Q: What is the starting design, and how does it sit on its target?

A: It is a 115-residue nanobody paired with a DUF3284 domain-containing protein from Atopostipes, and it has no reliably predicted position on that protein. The structures and binding outcomes here are all predictions, with no affinity measurements behind them.

Target sequence: MEVVKKLNVPINYLFDVFEQSIQSDILAQTGKKLTEDEFTNFEYVKEFSKNNKATIHIEKYVRGQVYAYSTHTDKNTISVKYEVRSVDEQTSELRYSENIVSNGYLQKINDAFVGFIWGLLKKKRFKEMLNQIEQEYTG

Starting nanobody: QVQLQESGGGLVQPGGSLRLSCAASGSISSILAVGWYRQPPGKQREWVATIFDDGDIPYADSVKGRFAISRDNAKNTVYLQMNDLKPEDTAVYYCNAITDDGESWGQGTQVTVSS

Modelled complex:
């Protein structure tokens, strides 16, 4: 899945959101408090719910450019990349890329057209999340 | 788990109308989309229309303007209104629900459009 979207927020605001989310998650899951320069190649276990765990590896974090990570479970591997550029002082362009190697959840959807509709649903959910981030920006 | 029950199929003349129903039960709060699919005789199953939980309703080009999907949340039922039916609309029609953790299919209902 790939989504390109222009957001009416400065690029540093996006990376402040990324940094805060990453740091909060690592602190909650491991008790460690990291700085941005420690993110790249950091790996930790995240518990999404009771009995639902994944290993997260931060592939690359460069403020103002890229945030990439992978999530590993016994059923799938999901690679995610955010590539961001500044359009102007108040506007950023975000490119979201996702690659999934899955043997569990996607195997329950056998029909090609149902899989296509599922993909449309994922795009809708992601765009709504970006809208919420943009709306929280208070300039 | 979601269970789906289709109804409303039958025999109809060209130009006629039918309304299909898809009643949902079980874990209905987990439904993210409900779609209609059809399998013509000797052909692969094909997509017809989908209603998403945000109310968006895409249609296949072959049915736009003739078919309309609607939802009754009080009855947990999705409808497919089929107007101006043609012989090529002859198929088994299935509903499908997409949830957080997979999909569920109904049993199918036969629609036959014949002179």
């Amino acid at each position: 899945m790939e989504v390109v979207k222009k957001l009416n927020v400065p690029i540093n605001y996006l990376f402040d959101v990324f940094e805060q989310s990453i740091q909060s998650d690592i602190l909650a899951q491991t008790g460690k408090k990291l700085t941005e320069d420690e993110f790249t190649n950091f790996e930790y276990v995240k518990e999404f719910s009771k009995n639902n765990k994944a290993t997260i590896h931060i592939e690359k974090y460069v403020r103002g450019q890229v945030y990439a990570y992978s999530t590993h479970t016994d059923k799938n591997t999901i690679s995610v990349k955010y590539e961001v550029r500044s359009v102007d002082e108040q506007t950023s362009e975000l490119r979201y890329s996702e690659n999934i190697v899955s043997n569990g959840y996607l195997q329950k959807i056998n029909d090609a057209f149902v899989g296509f509709i599922w993909g449309l649903l994922k795009k809708k959910r992601f765009k709504e999340m970006l809208n919420q981030i943009e709306q929280e920006y208070t300039g | 788990q979601v269970q789906l029950q289709e109804s409303g199929g039958g025999l109809v003349q060209p130009g006629g109308s039918l309304r299909l129903s898809c009643a949902a039960s079980g874990s209905i709060s987990s439904i993210l989309a409900v779609g209609w699919y059809r399998q013509p005789p000797g052909k692969q199953r094909e997509w017809v229309a989908t209603i998403f939980d945000d109310g968006d309703i895409p249609y296949a080009d072959s049915v736009k303007g003739r078919f309309a999907i609607s939802r009754d949340n009080a009855k947990n039922t999705v409808y497919l209104q089929m107007n101006d039916l043609k012989p090529e609309d002859t198929a088994v029609y299935y509903c499908n629900a997409i949830t957080d953790d997979g999909e569920s299919w109904g049993q199918g209902t036969q629609v036959t459009v014949s002179s």

Numbering runs sequentially along each chain. Each candidate is made from, and compared with, the best design so far, called the parent.

Q: What does N96V, at the base of the nanobody's CDR3, do?

A: It is computed to be unfavorable. The design finds no settled position with either the polar asparagine or the hydrophobic valine, so contacts cannot explain the drop. The parent stays.

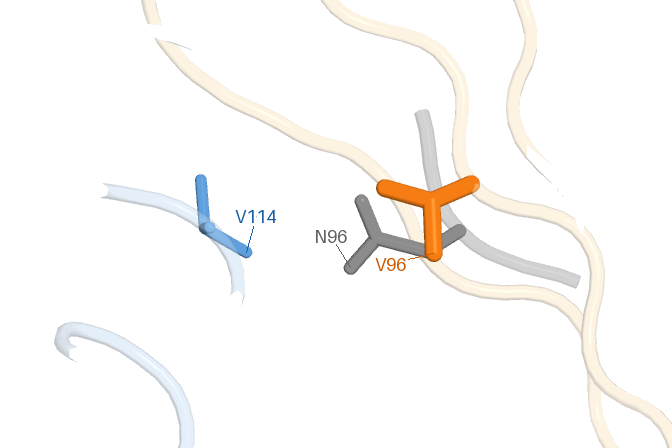
N96V near target V114, with the old side chain gray, the new one orange and target residues blue. Throughout, dashed lines are the polar contacts of just the one model drawn; the discussion ignores those that don't recur across predictions.

Q: What about L32R in CDR1, F52Y in CDR2 and T99L in CDR3 together?

A: The set is expected to reduce affinity and is dropped. It adds a charge, a hydroxyl and a hydrophobic side chain, but placement remains uncertain, and no one mutation can be blamed.

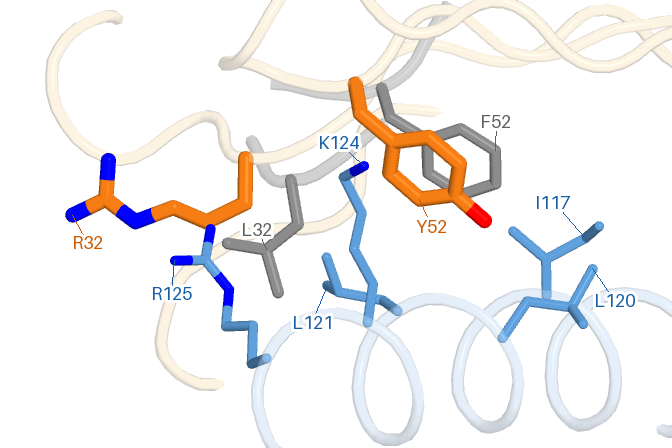
F52Y and L32R with target I117, L120, L121, K124 and R125.

Q: How do I98L, D101Y and E103D fare in CDR3?

A: They are computed to be neutral. This candidate does take up a position, with L98 against the target's I117 and W118 and D103 against its V114, while Y101 finds no lasting partner. Those contacts bring no advantage, so the starting design remains the parent.

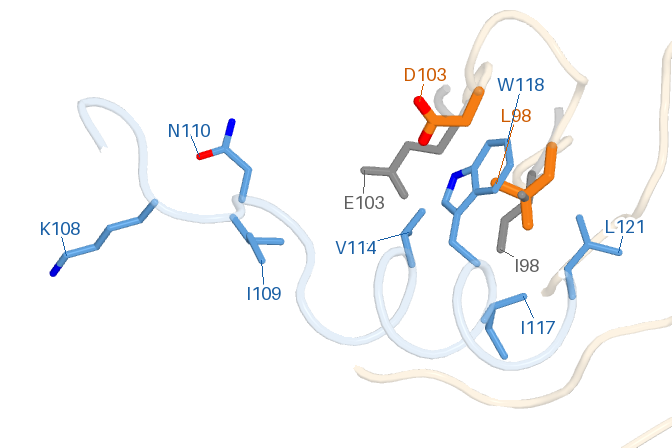
I98L and E103D with target residues including V114, I117 and W118.

Q: And D53Y, in CDR2?

A: That is expected to enhance affinity. The previously unplaced nanobody now sits on a helical stretch of the target, where Y53 lies against L121, R125 and E128 and hydrogen bonds to E128. Tyrosine probably suits this mixed patch because its ring covers nonpolar atoms while its hydroxyl can meet a carboxylate. This becomes the parent.

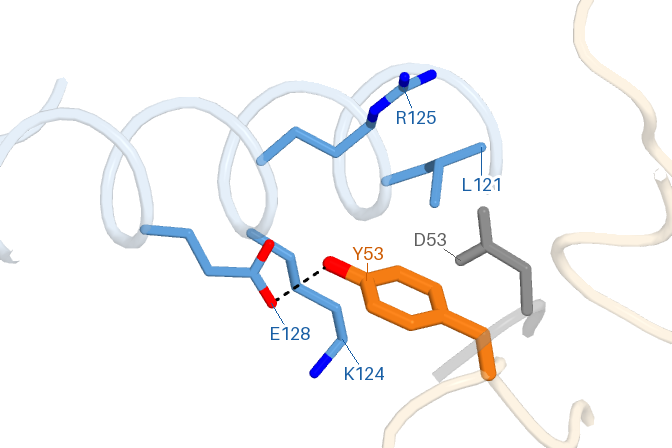
D53Y with target L121, K124, R125 and E128.

Q: What happens with G102H in CDR3?

A: Predicted affinity is essentially unchanged. Histidine only grazes the target's W118, as glycine does, so the added ring seems to find little to do. The nanobody's framework Y37 also loses contact with target F113. G102 is retained.

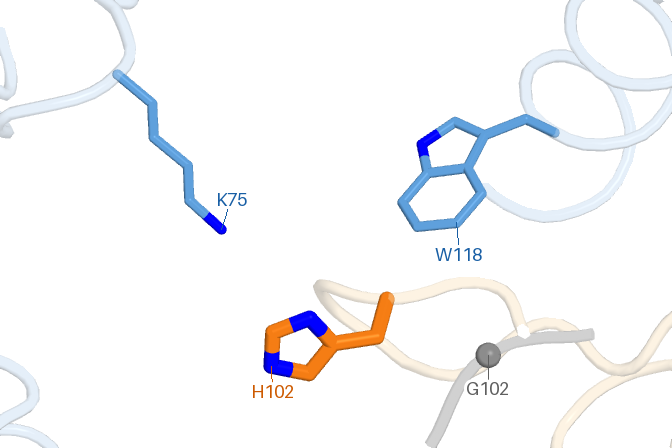
G102H with target K75 and W118.

Q: How does I98M compare?

A: It is computed to be favorable and is carried forward. Isoleucine rests on the target's I117 and W118; methionine keeps both and also reaches V114 and L121. Its longer, flexible chain plausibly fits this hydrophobic surface better, even though the nanobody's T50 eases away from I117.

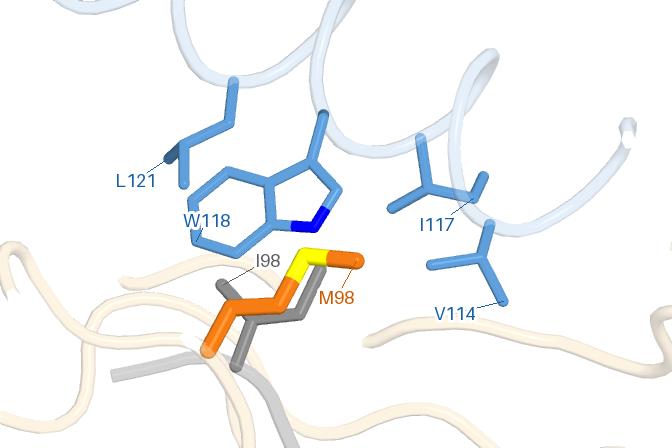
I98M with target V114, I117, W118 and L121.

Q: Suppose T50S in CDR2 is combined with G102E and E103D?

A: A large reduction in affinity is expected, and the parent stands. The original residues only brush the target, T50 at I117, G102 at W118 and E103 at V114 and W118, yet the candidate loses its defined position. Such light contacts do not explain the loss.

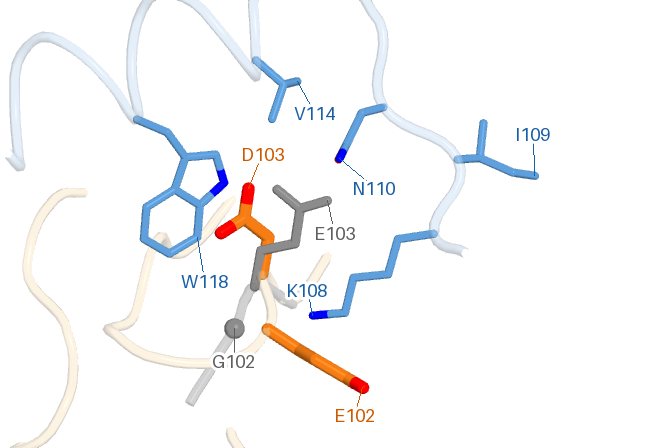
E103D and G102E overlaid on the parent's pose, with target residues including V114 and W118.

Q: What does F52P do in CDR2?

A: It is computed to be strongly unfavorable. The parent's F52 spreads across the target's I117, L120, L121 and K124, whereas the proline candidate cannot be placed reliably. Proline removes that broad ring and restricts the backbone, and either could matter. F52 stays.

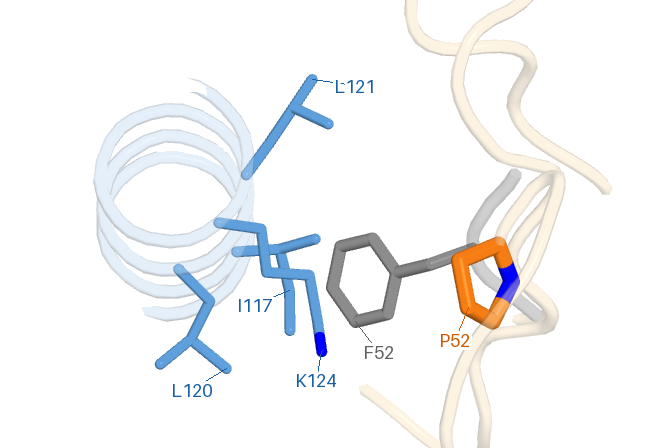
F52P overlaid on the parent's pose, with target I117, L120, L121 and K124.

Q: And D56L, in the same loop?

A: Affinity is expected to fall sharply, so it is rejected. D56 lies against the target's K124 and forms a salt bridge with it. Leucine cannot pair with a charge, which likely explains why the nanobody no longer settles.

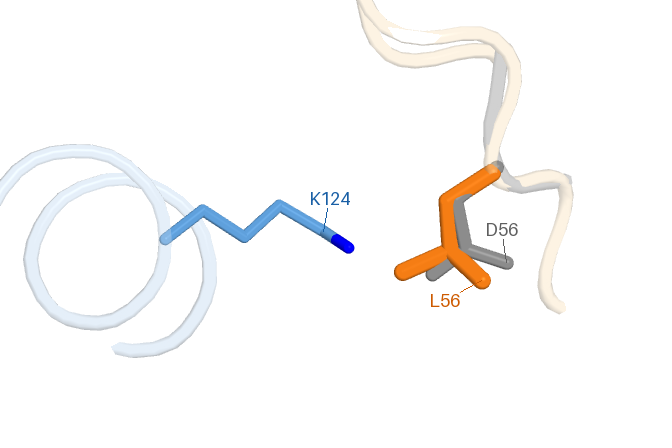
D56L overlaid on the parent's pose, with target K124.

Q: What comes of F52N, Y53F and D100W together?

A: The combination is computed to be highly unfavorable and is discarded. It removes F52's ring, the hydroxyl that links Y53 to target E128, and the CDR3 salt bridge from D100 to target R125. No dependable pose remains, and the three effects cannot be separated.

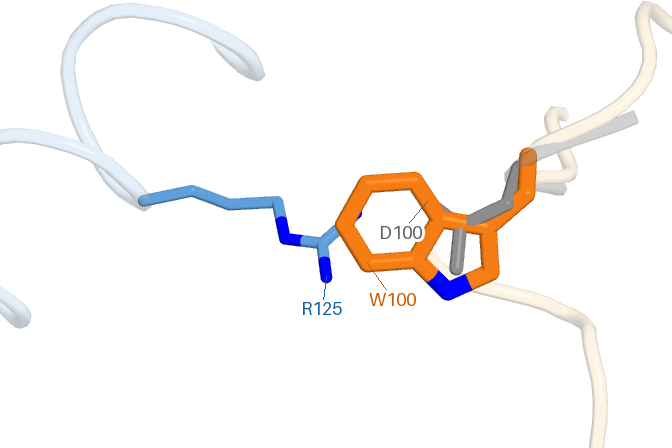
D100W overlaid on the parent's pose, with target R125.

Q: How about L32I, T50D and E103Y?

A: These are expected to reduce affinity greatly, leaving the parent in place. L32 rests on the target's L121 and R125, while T50 and E103 make only glancing contacts; the candidate has no clear placement. A charge at 50 beside the target's hydrophobic I117 may be costly, but this set does not isolate it.

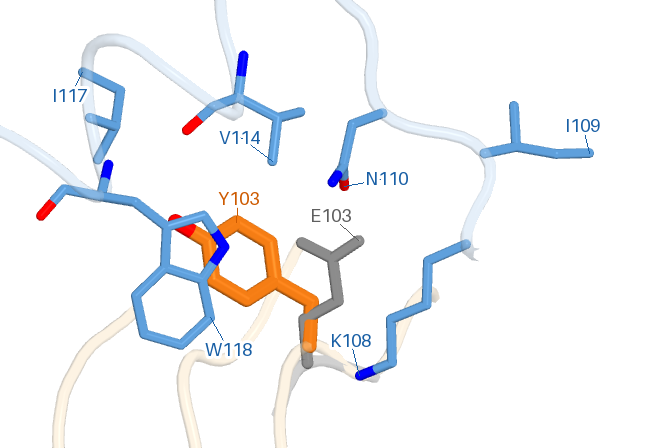
E103Y overlaid on the parent's pose, with target residues including V114, I117 and W118.

Q: What is the effect of Y53K?

A: It is computed to be unfavorable, so tyrosine is kept. Lysine holds no consistent contact, giving up the packing on target L121, R125 and E128 and the hydrogen bond to E128. The nanobody's neighboring D54 also leaves target K124 and E128. An opposite charge for E128 apparently cannot replace the ring, especially with the positive K124 and R125 nearby.

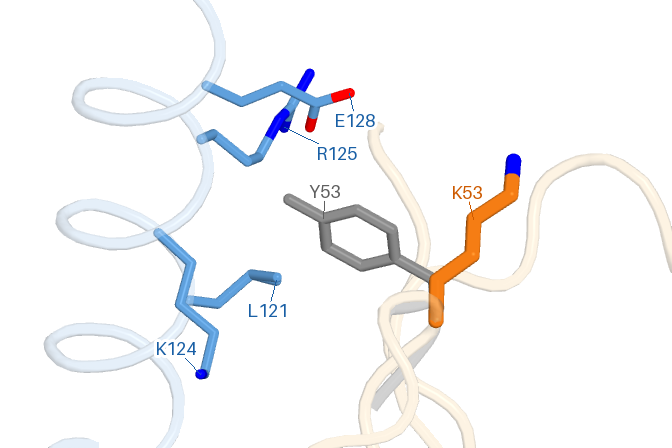
Y53K with target L121, K124, R125 and E128.

Q: What about F52Q?

A: It is expected to reduce affinity substantially and is not adopted. Phenylalanine's contacts with target I117, L120, L121 and K124 give way to an uncertain pose. Glutamine does not restrict the backbone as proline does, so the two results together suggest that the large hydrophobic ring is what matters.

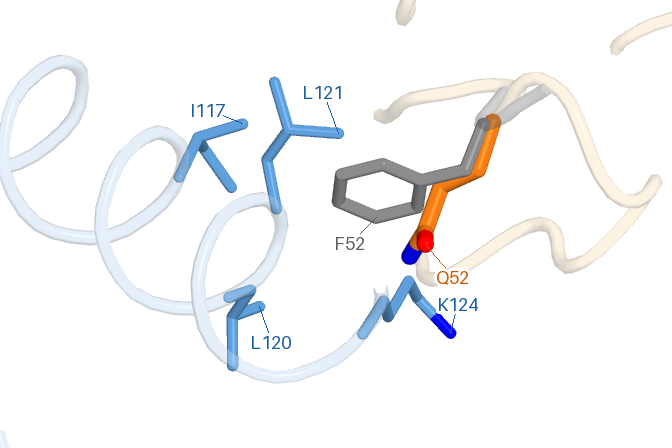
F52Q overlaid on the parent's pose, with target I117, L120, L121 and K124.

Q: And Y53D, which restores the starting residue?

A: The reversal is computed to be very unfavorable. Without tyrosine on target L121, R125 and E128, the nanobody is again unplaced, even with M98 present. Aspartate offers little packing surface and may repel E128. The parent keeps Y53.

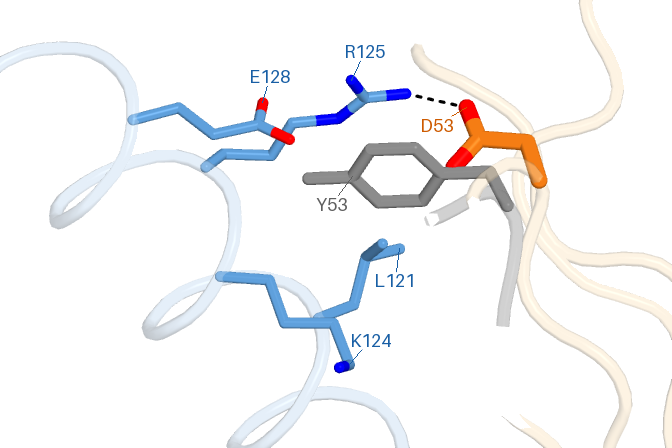
Y53D with target L121, K124, R125 and E128.

Q: How do D101L, G102E and E103D fare together?

A: They are expected to enhance affinity greatly, making this the new parent. D101 has no steady partner, but L101 nestles against the target's strand residue F48 and loop residue T73, with a backbone hydrogen bond to N76. Instead of skimming the helical surface, E102 lies against target K75 and D103 hydrogen bonds to target Q107.

Elsewhere, the nanobody's T50 meets I117, Y53 meets K124, D100 gains a backbone hydrogen bond to K122, and D54 moves away from the like-charged E128. CDR3 seems to have found a second patch. G102E and E103D also appear in the unfavorable candidate with T50S, which points toward leucine without isolating it.

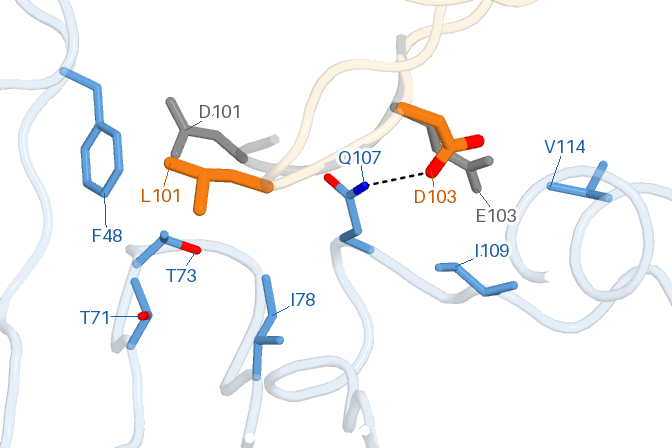
D101L and E103D, with the old binder overlaid on the new pose, beside target residues including F48, T73 and Q107.

Q: What do L32Q, A33V and T50S do?

A: The trio is computed to be favorable and is carried forward. In CDR1, Q32 keeps leucine's contact with target L121 and swaps packing on R125 for a hydrogen bond. V33 reaches L121, where alanine has no stable contact, while S50 only brushes I117.

There are costs: F52 leaves target I117, M98 leaves L121, D100 loses its salt bridge to R125, and D54 is close to E128 again. The CDR1 gains may outweigh these, but no single mutation can take the credit.

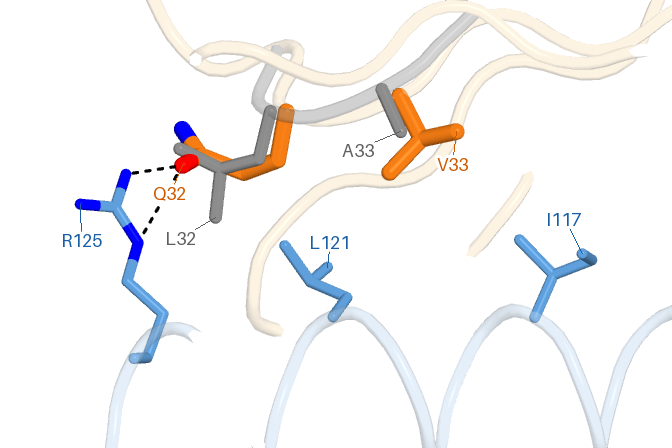
L32Q and A33V with target I117, L121 and R125.

Q: What happens with L101Y?

A: It is expected to reduce affinity, so leucine stays. Both residues touch target F48 and I78 and make the backbone hydrogen bond to N76, but tyrosine trades T73 for T71. The nanobody's S27 even gains hydrogen bonds to target N52 and the K50 backbone, and M98 regains L121. These contacts do not explain the decline, though the bulkier, more polar ring may fit less comfortably.

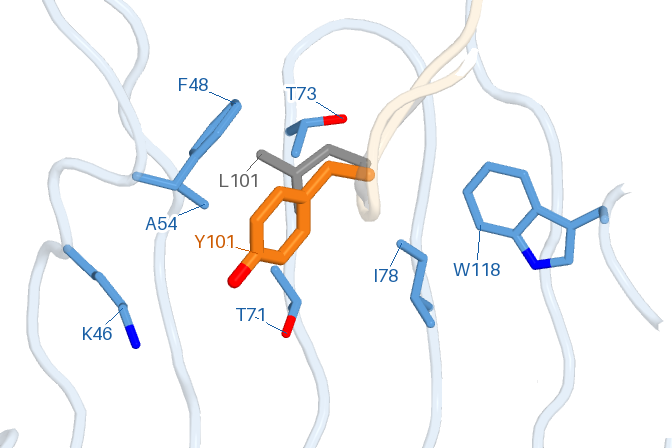
L101Y with target residues including F48, T71, T73 and I78.

Q: And L101D?

A: That is computed to be strongly unfavorable and is rejected. Aspartate loses target F48, T73 and I78 and the bond to N76, merely grazing W118. The nanobody's D100 loses its backbone hydrogen bond and salt bridge to target K122, although F52 regains I117. This single reversal supports leucine as a major contributor, probably because the patch suits a hydrophobic side chain better than a charge.

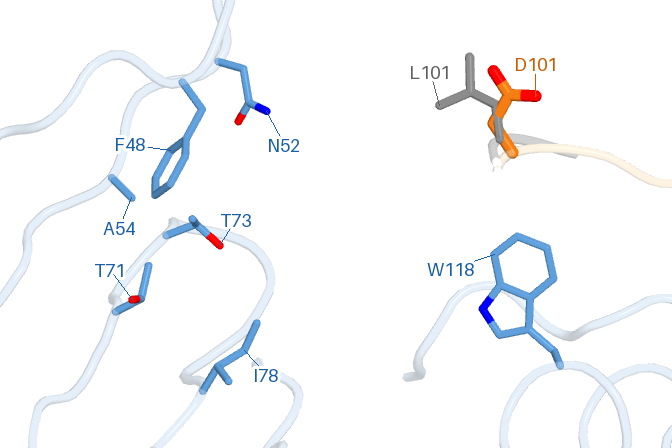
L101D with target residues including F48, T73, I78 and W118.

Q: Which design comes out best overall?

A: The one carrying L32Q, A33V, T50S, D53Y, I98M, D101L, G102E and E103D. It is expected to have far higher affinity than the start, and its interface is predicted with confidence.

Final nanobody: QVQLQESGGGLVQPGGSLRLSCAASGSISSIQVVGWYRQPPGKQREWVASIFYDGDIPYADSVKGRFAISRDNAKNTVYLQMNDLKPEDTAVYYCNAMTDLEDSWGQGTQVTVSS

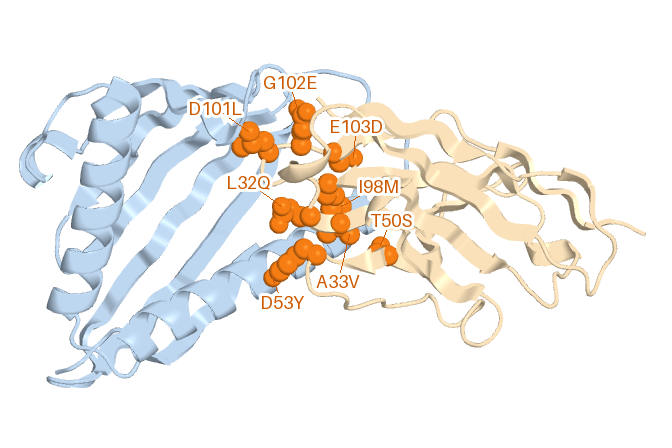
The whole final complex, with the target pale blue, the nanobody pale orange and side chains that differ from the start as orange spheres.

Q: What does this target want from a binder?

A: The predictions favor hydrophobic cover along its helical face from F113 to L121. The nanobody supplies the F52 ring on L120 and L121, a flexible M98 on V114, I117 and W118, and the framework aromatics Y37, W47 and W105 around F113, V114 and I117. V33 and Q32 also meet L121, though they are supported only as part of a group.

At the charged edge, the predictions favor tyrosine at nanobody position 53, hydrogen bonding to target E128, and aspartate at 56, pairing with K124. D54 also pairs with K124, and D100 with K122. On the second patch, around target F48, T73 and I78, they favor leucine at 101.

They disfavor proline or glutamine at nanobody position 52, lysine or aspartate at 53, leucine at 56, and aspartate or tyrosine in place of leucine at 101, even when tyrosine brings extra hydrogen bonds elsewhere.